The binder covered a largely hydrophobic β-sheet surface and its bordering loops on MinC, a septum site-determining protein from Bacillota. All structures and binding outcomes described here were computed, not measured.

Target sequence: MLSANEGETSAGISQGAIPSGTRAQPGKDNHTFLVCRTVRSGQVIKYPGNVVVMGDVHPGGEVVATGHVIIMGTLKGVVHAGAEGNEKAVVLAFHLQPTQLRIAGYIGRAPDDGDNTGTGGPEMARVQDDTVVIEKYQPGNEKRWLTQS

Starting binder: SKEEIIELVKEILKILDEVYPILKKILEEVKGEDGEEIKEIKRWLKKVPKMMKYMSKFLKELMSEQ

Folding the sequences together gives this model.
Amino acid sequence: MLSANEGETSAGISQGAIPSGTRAQPGKDNHTFLVCRTVRSGQVIKYPGNVVVMGDVHPGGEVVATGHVIIMGTLKGVVHAGAEGNEKAVVLAFHLQPTQLRIAGYIGRAPDDGDNTGTGGPEMARVQDDTVVIEKYQPGNEKRWLTQS
Amino acid sequence: SKEEIIELVKEILKILDEVYPILKKILEEVKGEDGEEIKEIKRWLKKVPKMMKYMSKFLKELMSEQ
């Protein structure tokens, strides 16, 4: 467990690292929580808003957000975006290899991205037709994120 | 719908645009320490524009489709 040692620095963005829980402020919602480290095994980030992780999410790490989750690295752990039912929330990462990925009430359990090169563009998970789909942005413009699932 | 995805991408870009200056401020606060922490923050400062570049290209593609 980690207290909010970083403090709040701007309207709309909260900073900090929370290994086993989220630091939520009464009256602060619809903001983005910036996690300035890798989320490691046993650590849990929960935030009523968006979460941006500057690092990876390791197996055993967990991120729960009522909005979007953006990971500036590789997701290997557990993530839940749109946790209060926002089906338009997404999970965006440079590489998606989650243990479990959930958006709103929909679960994408099987990591089906066997393309482990990771040399192309980022990957996005979103709900499409009541199903979580994971798409990778491909170079060359002709391969659209929305049509690869 | 395409319009919904366009607004989503714009929303993501706004989030990233707000994050970048915060990372620059964090780097200024730790500059005197030298070492692995500074290297990691500098890496983050490269990754945010990289993600924004991909999202901007995606946005352009969405807006140019018929």

The 66-residue minibinder laid two helices on this surface. Helix 1 set Leu8, Ile12, Ile15, Leu16, Val19 and Leu23 against the strands. Helix 2 ran from Trp44, beside MinC Cys36 and Met54, toward the loop holding MinC Tyr137. Each variant was built on and compared with the template, the best design up to that point. Mutated residues below are always the binder's, and the partners they contact are MinC's.

## Variant 1: Trp44

Leucine in place of Trp44 reduced predicted binding. On helix 2, the tryptophan had covered MinC Cys36 and Met54 and hydrogen-bonded to the Met54 backbone. Leucine kept Met54 and reached Gly55, but lost Cys36 and the bond, suggesting that it was too small to replace the broad indole ring.

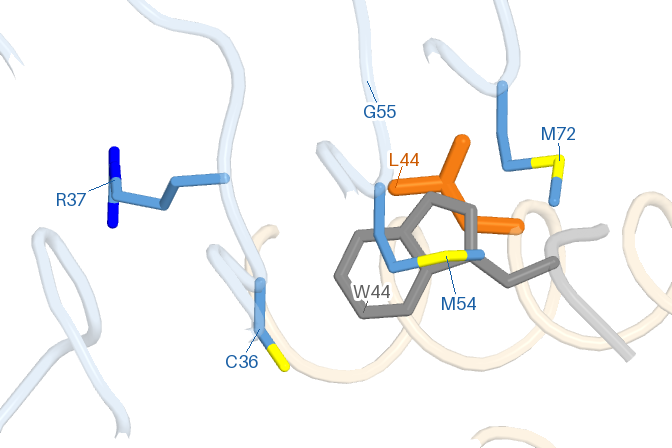
Leucine (orange) in place of binder Trp44 (gray), with MinC residues including Cys36, Met54 and Gly55 in blue. The close-ups each come from a single predicted structure, whose polar contacts are dashed; the text counts only contacts that most of the models share.

## Variant 2: Glu61

With aspartate in place of Glu61, predicted binding was unchanged. The shorter acid, near the end of helix 2, lost the hydrogen bond to MinC Tyr137, which apparently contributed little.

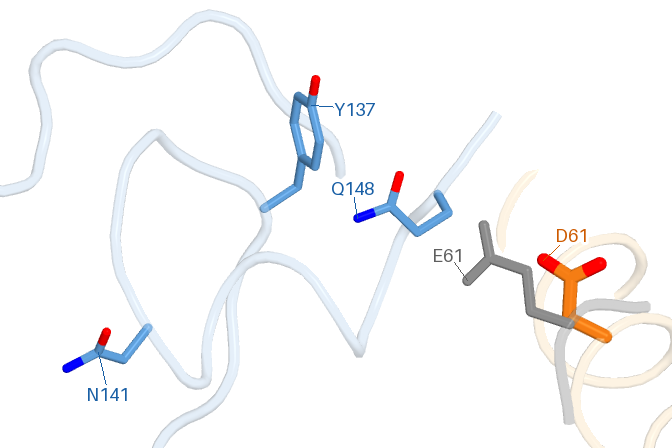
Aspartate in place of Glu61, near MinC Tyr137 and Asn141.

## Variant 3: Leu16 and Ile26

Valine in place of both Leu16 and Ile26 sent computed binding sharply down. On helix 1, Leu16 had rested on MinC Ile70 and Met72, while Ile26 only grazed Gln15 and Cys36. Neither valine held a contact, and the binder shifted, losing packing at its Ile5, Ile22 and Val48. Shortening the central leucine seemed the likelier cause, though neither mutation was tested alone.

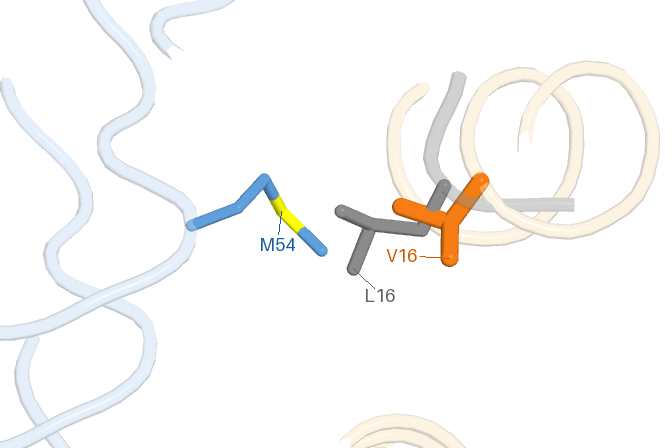
Valine in place of Leu16, with MinC Met54 and the old binder overlaid on the new pose.

## Variant 4: Glu61

Lysine in place of Glu61 made no appreciable difference in silico. The bond to MinC Tyr137 disappeared again, while binder Ile26 picked up MinC Ile18. Tolerance of a charge reversal suggested a peripheral position.

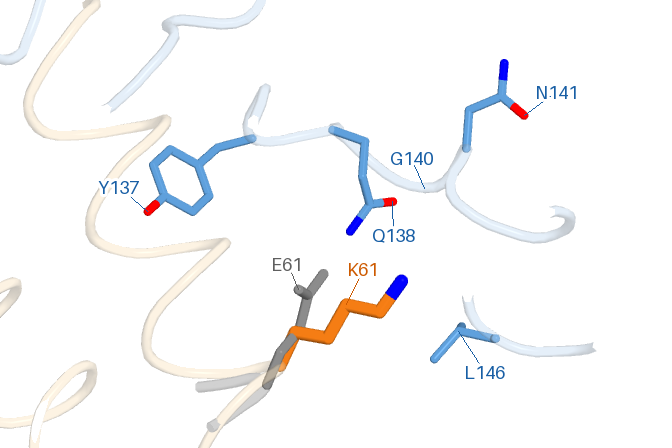
Lysine in place of Glu61, near MinC Tyr137 and Asn141.

## Variant 5: Lys57

Glutamine in place of Lys57 left computed binding level. This helix 2 lysine had only brushed MinC Tyr137, and glutamine sat just as loosely by Tyr137 and Pro139. Binder Ile5 also left MinC Leu146, at no evident cost.

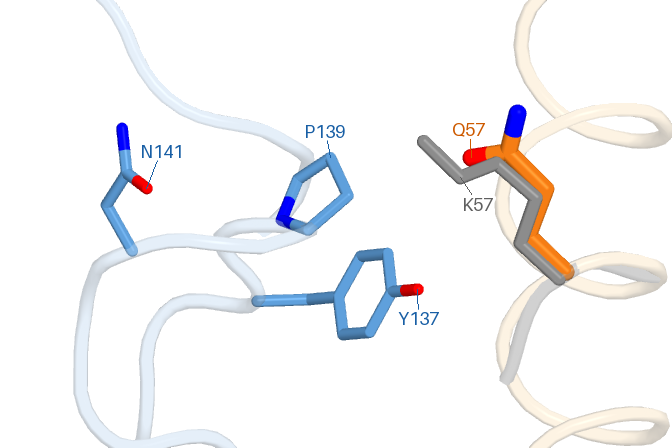
Glutamine in place of Lys57, near MinC Tyr137 and Pro139.

## Variant 6: Ile5 and Pro49

Arginine in place of Ile5, together with lysine in place of Pro49, improved predicted binding. Early in helix 1, isoleucine had leaned on MinC Leu146. Arginine instead formed a salt bridge with Glu135 and lay against Arg126, despite their like charges. Elsewhere, binder Phe58 lost MinC Leu146.

Position 49 had no lasting target contact before or after, but proline lacks the backbone NH that helices use for hydrogen bonding, so replacing it may have steadied helix 2. The credit could not be divided, and both mutations entered the template.

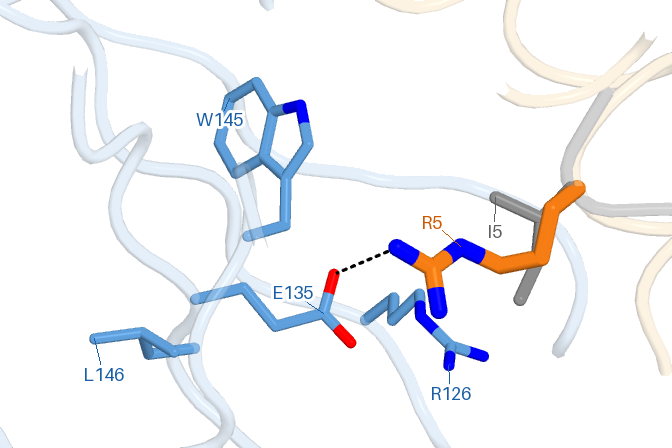
Arginine in place of Ile5, near MinC Arg126, Glu135 and Leu146.

## Variant 7: Ile26

Predicted binding held steady with glutamine in place of Ile26. Isoleucine had touched Ile18 in a MinC loop, whereas glutamine only skimmed Cys36. That hydrophobic contact at the edge appeared dispensable.

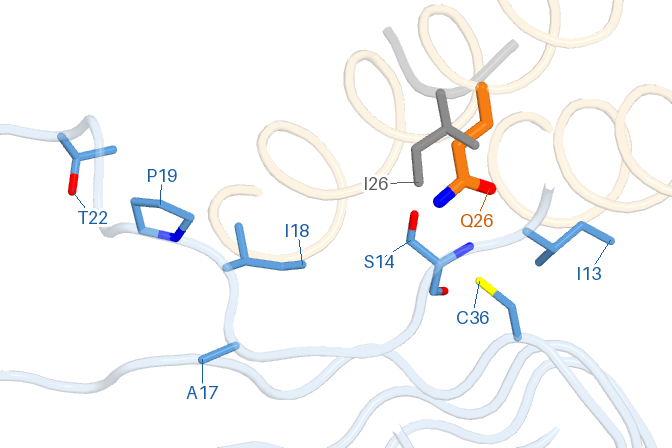
Glutamine in place of Ile26, near MinC Ile18 and Cys36.

## Variant 8: Trp44

Glutamate in place of Trp44 underperformed in silico. In this template the ring spanned MinC Ala17, Cys36 and Met54, and glutamate retained only Met54. A smaller, charged side chain was probably a poor cover for this nonpolar patch.

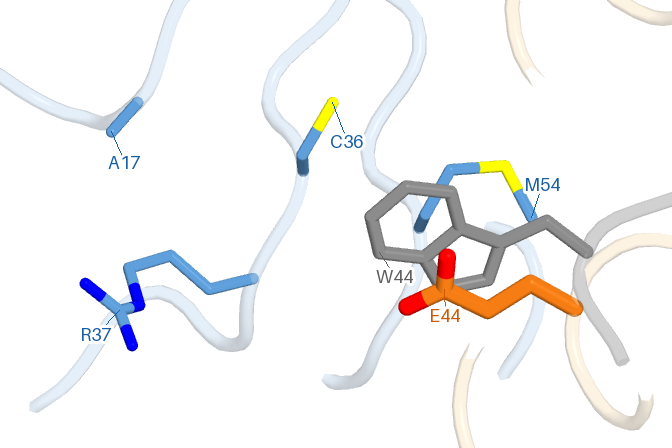
Glutamate in place of Trp44, near MinC Ala17, Cys36 and Met54.

## Variant 9: Trp44 and Leu45

Combining glutamate in place of Trp44 with methionine in place of Leu45 was predicted to weaken binding. Glutamate again kept only MinC Met54, and binder Leu23 lost MinC Leu34. Neither residue at position 45 engaged the target, so methionine supplied no replacement contact.

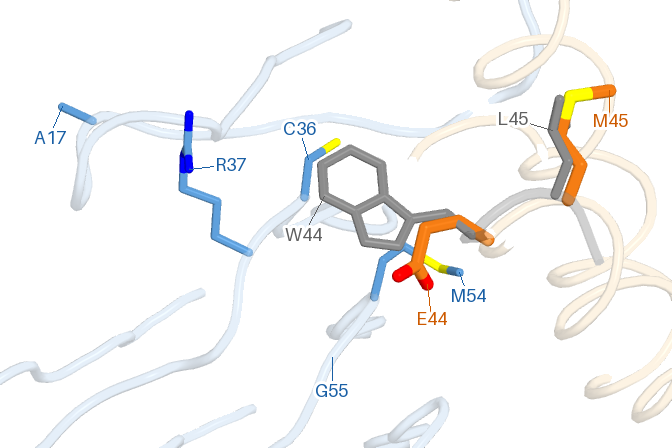
Glutamate in place of Trp44 and methionine in place of Leu45, near MinC Cys36 and Met54.

## Variant 10: Val48 and Met51

Computed binding went down with leucine in place of Val48 and phenylalanine in place of Met51. In the middle of helix 2, phenylalanine kept methionine's partners, MinC Met72, Leu92, Phe94 and Pro122, and added Ile70 and Ala93. Leucine, however, sat more loosely on Met54 than valine had. Binder Arg5 and Met55 lost packing, while Lys57 gained some. The combined bulk may have disturbed the seating of the helices.

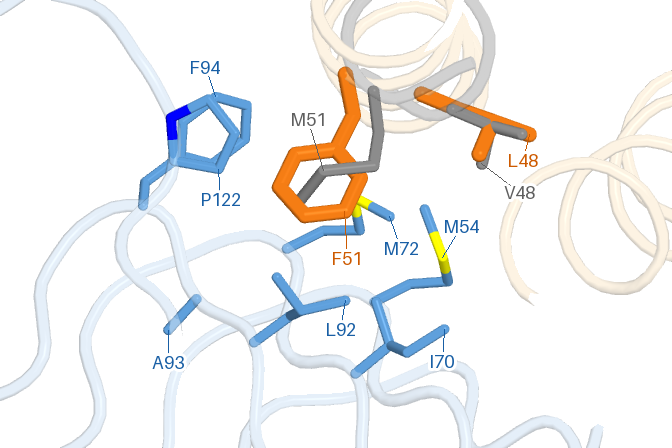
Leucine in place of Val48 and phenylalanine in place of Met51, near MinC Met54, Met72 and Leu92.

## Variant 11: Lys50

Isoleucine in place of Lys50 matched the template in silico. Both lay against MinC Phe94, so the hydrocarbon part of this helix 2 side chain apparently sufficed. Binder Met55 and Phe58 parted from MinC Trp145 without a clear penalty.

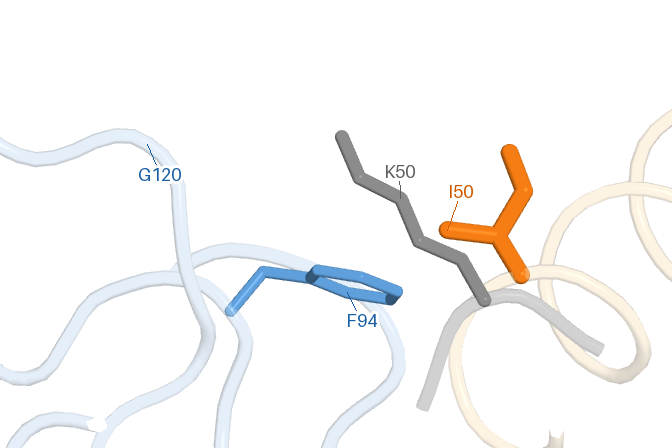
Isoleucine in place of Lys50, near MinC Phe94 and Gly120.

## Variant 12: Trp44

Valine in place of Trp44 lowered computed binding. It kept MinC Met54 but lost Ala17 and Cys36. Binder Lys47 gained a bond to the MinC Met72 backbone, while binder Leu23 lost MinC Leu34. As with leucine, hydrophobicity seemed insufficient without tryptophan's reach.

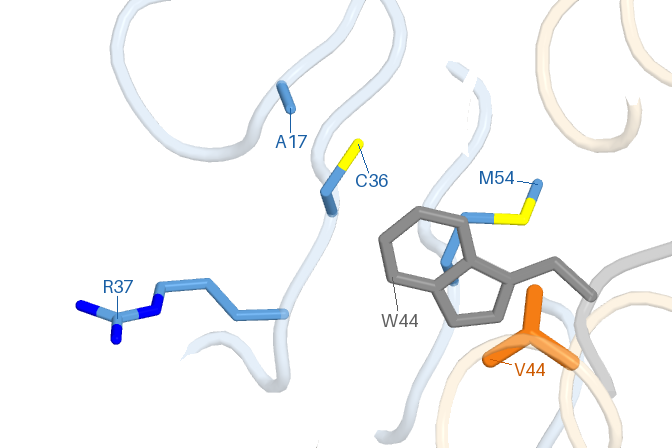
Valine in place of Trp44, near MinC Ala17, Cys36 and Met54.

## Variant 13: Lys47 and Val48

Isoleucine in place of Lys47 plus phenylalanine in place of Val48 reduced predicted binding. Isoleucine preserved the contact with MinC Phe94, and phenylalanine added Met72 to valine's Met54, but binder Val19 came off MinC Val52. The ring may have crowded neighbouring helix 1, although losing the lysine could also have mattered.

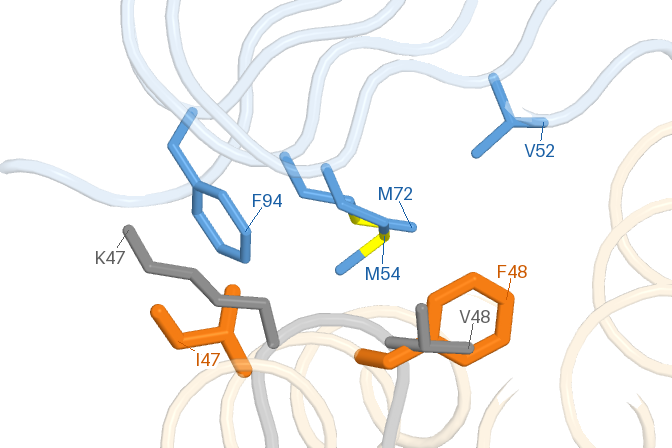
Isoleucine in place of Lys47 and phenylalanine in place of Val48, near MinC Val52, Met54, Met72 and Phe94.

## Variant 14: Tyr54 and Phe58

Arginine in place of Tyr54 and glutamine in place of Phe58 left predicted binding unchanged. Late in helix 2, arginine retained MinC Pro122 and Tyr137 but gave up Gly121 and a backbone bond to Gly120. Glutamine stayed against Trp145 and added a hydrogen bond to it, while binder Arg5 and Met55 lost some packing. This loop region seemed to accept long polar side chains.

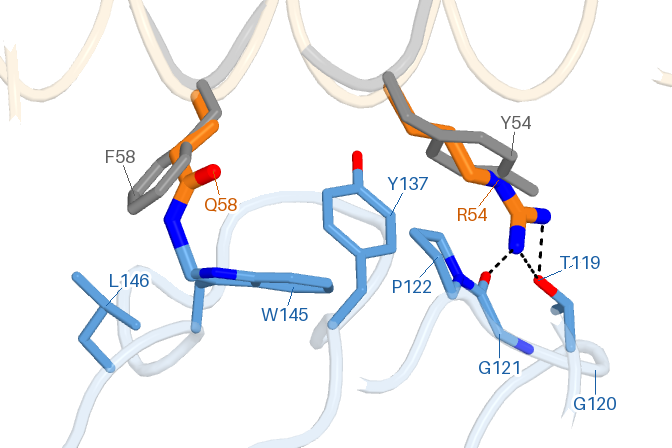
Arginine in place of Tyr54 and glutamine in place of Phe58, near MinC Pro122, Tyr137 and Trp145.

## Variant 15: Lys50 and Glu61

With isoleucine in place of Lys50 and lysine in place of Glu61, computed binding stayed about the same. Position 50 still met MinC Phe94. Glu61 had sat near the like-charged MinC Glu142, whereas lysine touched that residue and bonded to its backbone. The contacts did not explain why this brought no gain.

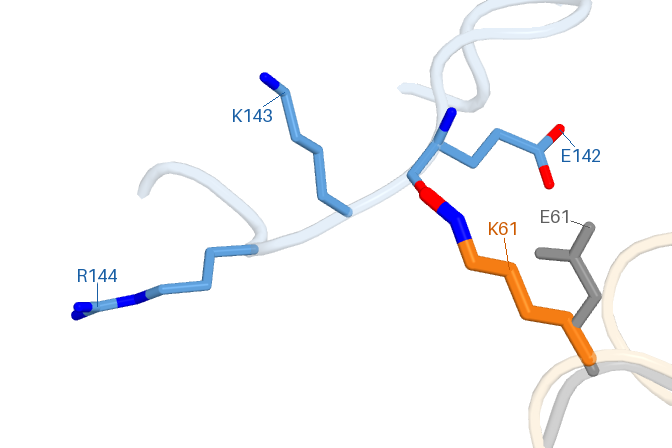
Lysine in place of Glu61, near MinC Glu142, Lys143 and Arg144.

## Variant 16: Phe58

Glutamate in place of Phe58 outperformed the template in silico. Phenylalanine had rested on MinC Trp145. Glutamate instead lay against Tyr137, hydrogen-bonded to it and formed a salt bridge with Arg144. Binder Arg5 and Met55 also engaged MinC Tyr137, and Lys50 bonded to the Gly120 backbone, although some packing was lost elsewhere.

Charge pairing plausibly helped, since neutral glutamine had brought no gain here, albeit alongside another mutation. Glu58 joined the template.

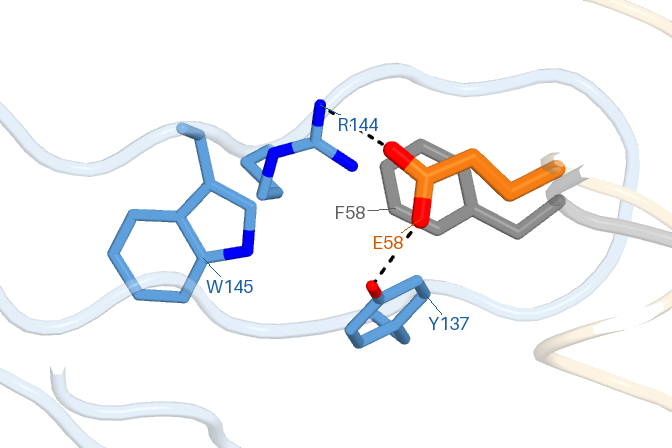
Glutamate in place of Phe58, near MinC Tyr137, Arg144 and Trp145.

## Variant 17: Glu4

Leucine in place of Glu4 had no clear effect on predicted binding. At the start of helix 1, either side chain scarcely reached MinC Lys88, so there was probably little to gain or lose.

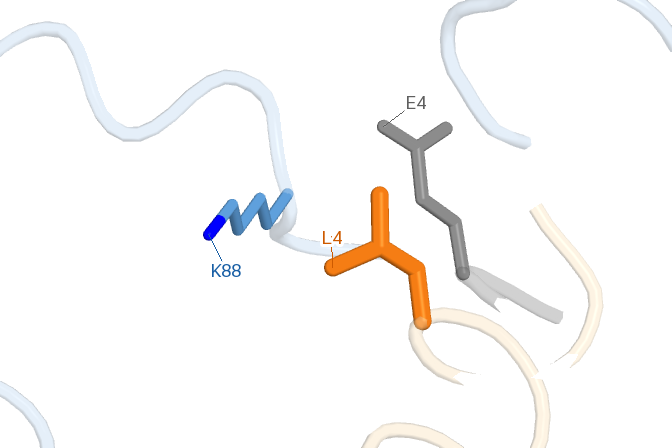
Leucine in place of Glu4, near MinC Lys88.

## Variant 18: Ile15 and Lys47

Tyrosine in place of Ile15 with tryptophan in place of Lys47 was predicted to weaken binding greatly. Ile15 had fitted against MinC Asn50 and Ile70, and Lys47 against Met72 and Phe94. The variant could not be placed reliably on the target, so its contacts were unknown. Large rings on both helices may have prevented a close fit, but neither could be blamed individually.

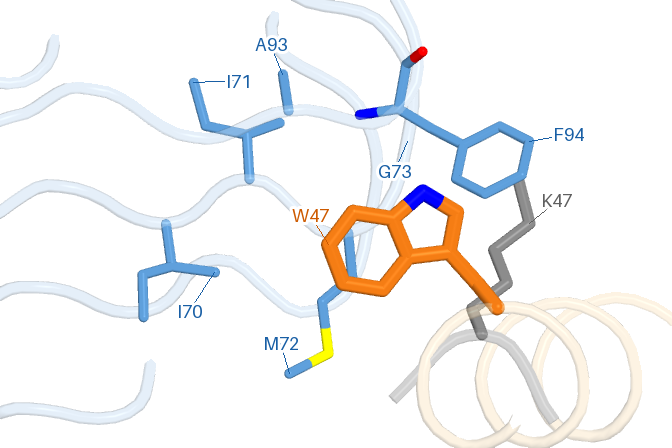
Tryptophan in place of Lys47, near MinC Met72 and Phe94.

## The final design and what MinC wants

The best design was variant 16, carrying arginine in place of Ile5, lysine in place of Pro49 and glutamate in place of Phe58. Its predicted binding was improved over the start, and its interface was modelled with confidence.

Final binder: SKEERIELVKEILKILDEVYPILKKILEEVKGEDGEEIKEIKRWLKKVKKMMKYMSKELKELMSEQ

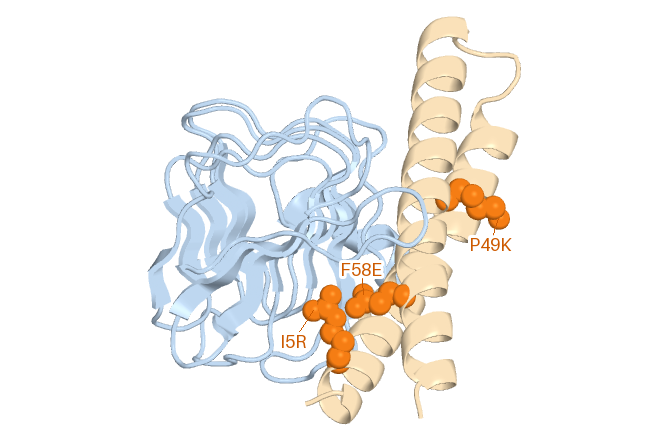
The final complex, with MinC pale blue, the binder pale orange and side chains that differ from the start as orange spheres.

The predictions favored a closely fitted hydrophobic centre. Binder Leu8, Ile12, Ile15, Leu16, Val19 and Leu23 lined the sheet, though most were never varied, and Trp44, Val48 and Met51 completed the core. The clearest requirement was a broad ring at position 44 over MinC Cys36 and Met54, where leucine, valine and glutamate all fell short.

Around MinC Tyr137, the predictions favored complementary charges: binder Glu58 facing MinC Arg144 and, less certainly, binder Arg5 facing MinC Glu135, which arrived together with the removal of Pro49. Binder positions 4, 26, 50, 57 and 61 tolerated substitution. The changes to avoid were shrinking Trp44 and, judging only from paired mutations, shortening Leu16 or adding bulk around positions 15, 47, 48 and 51.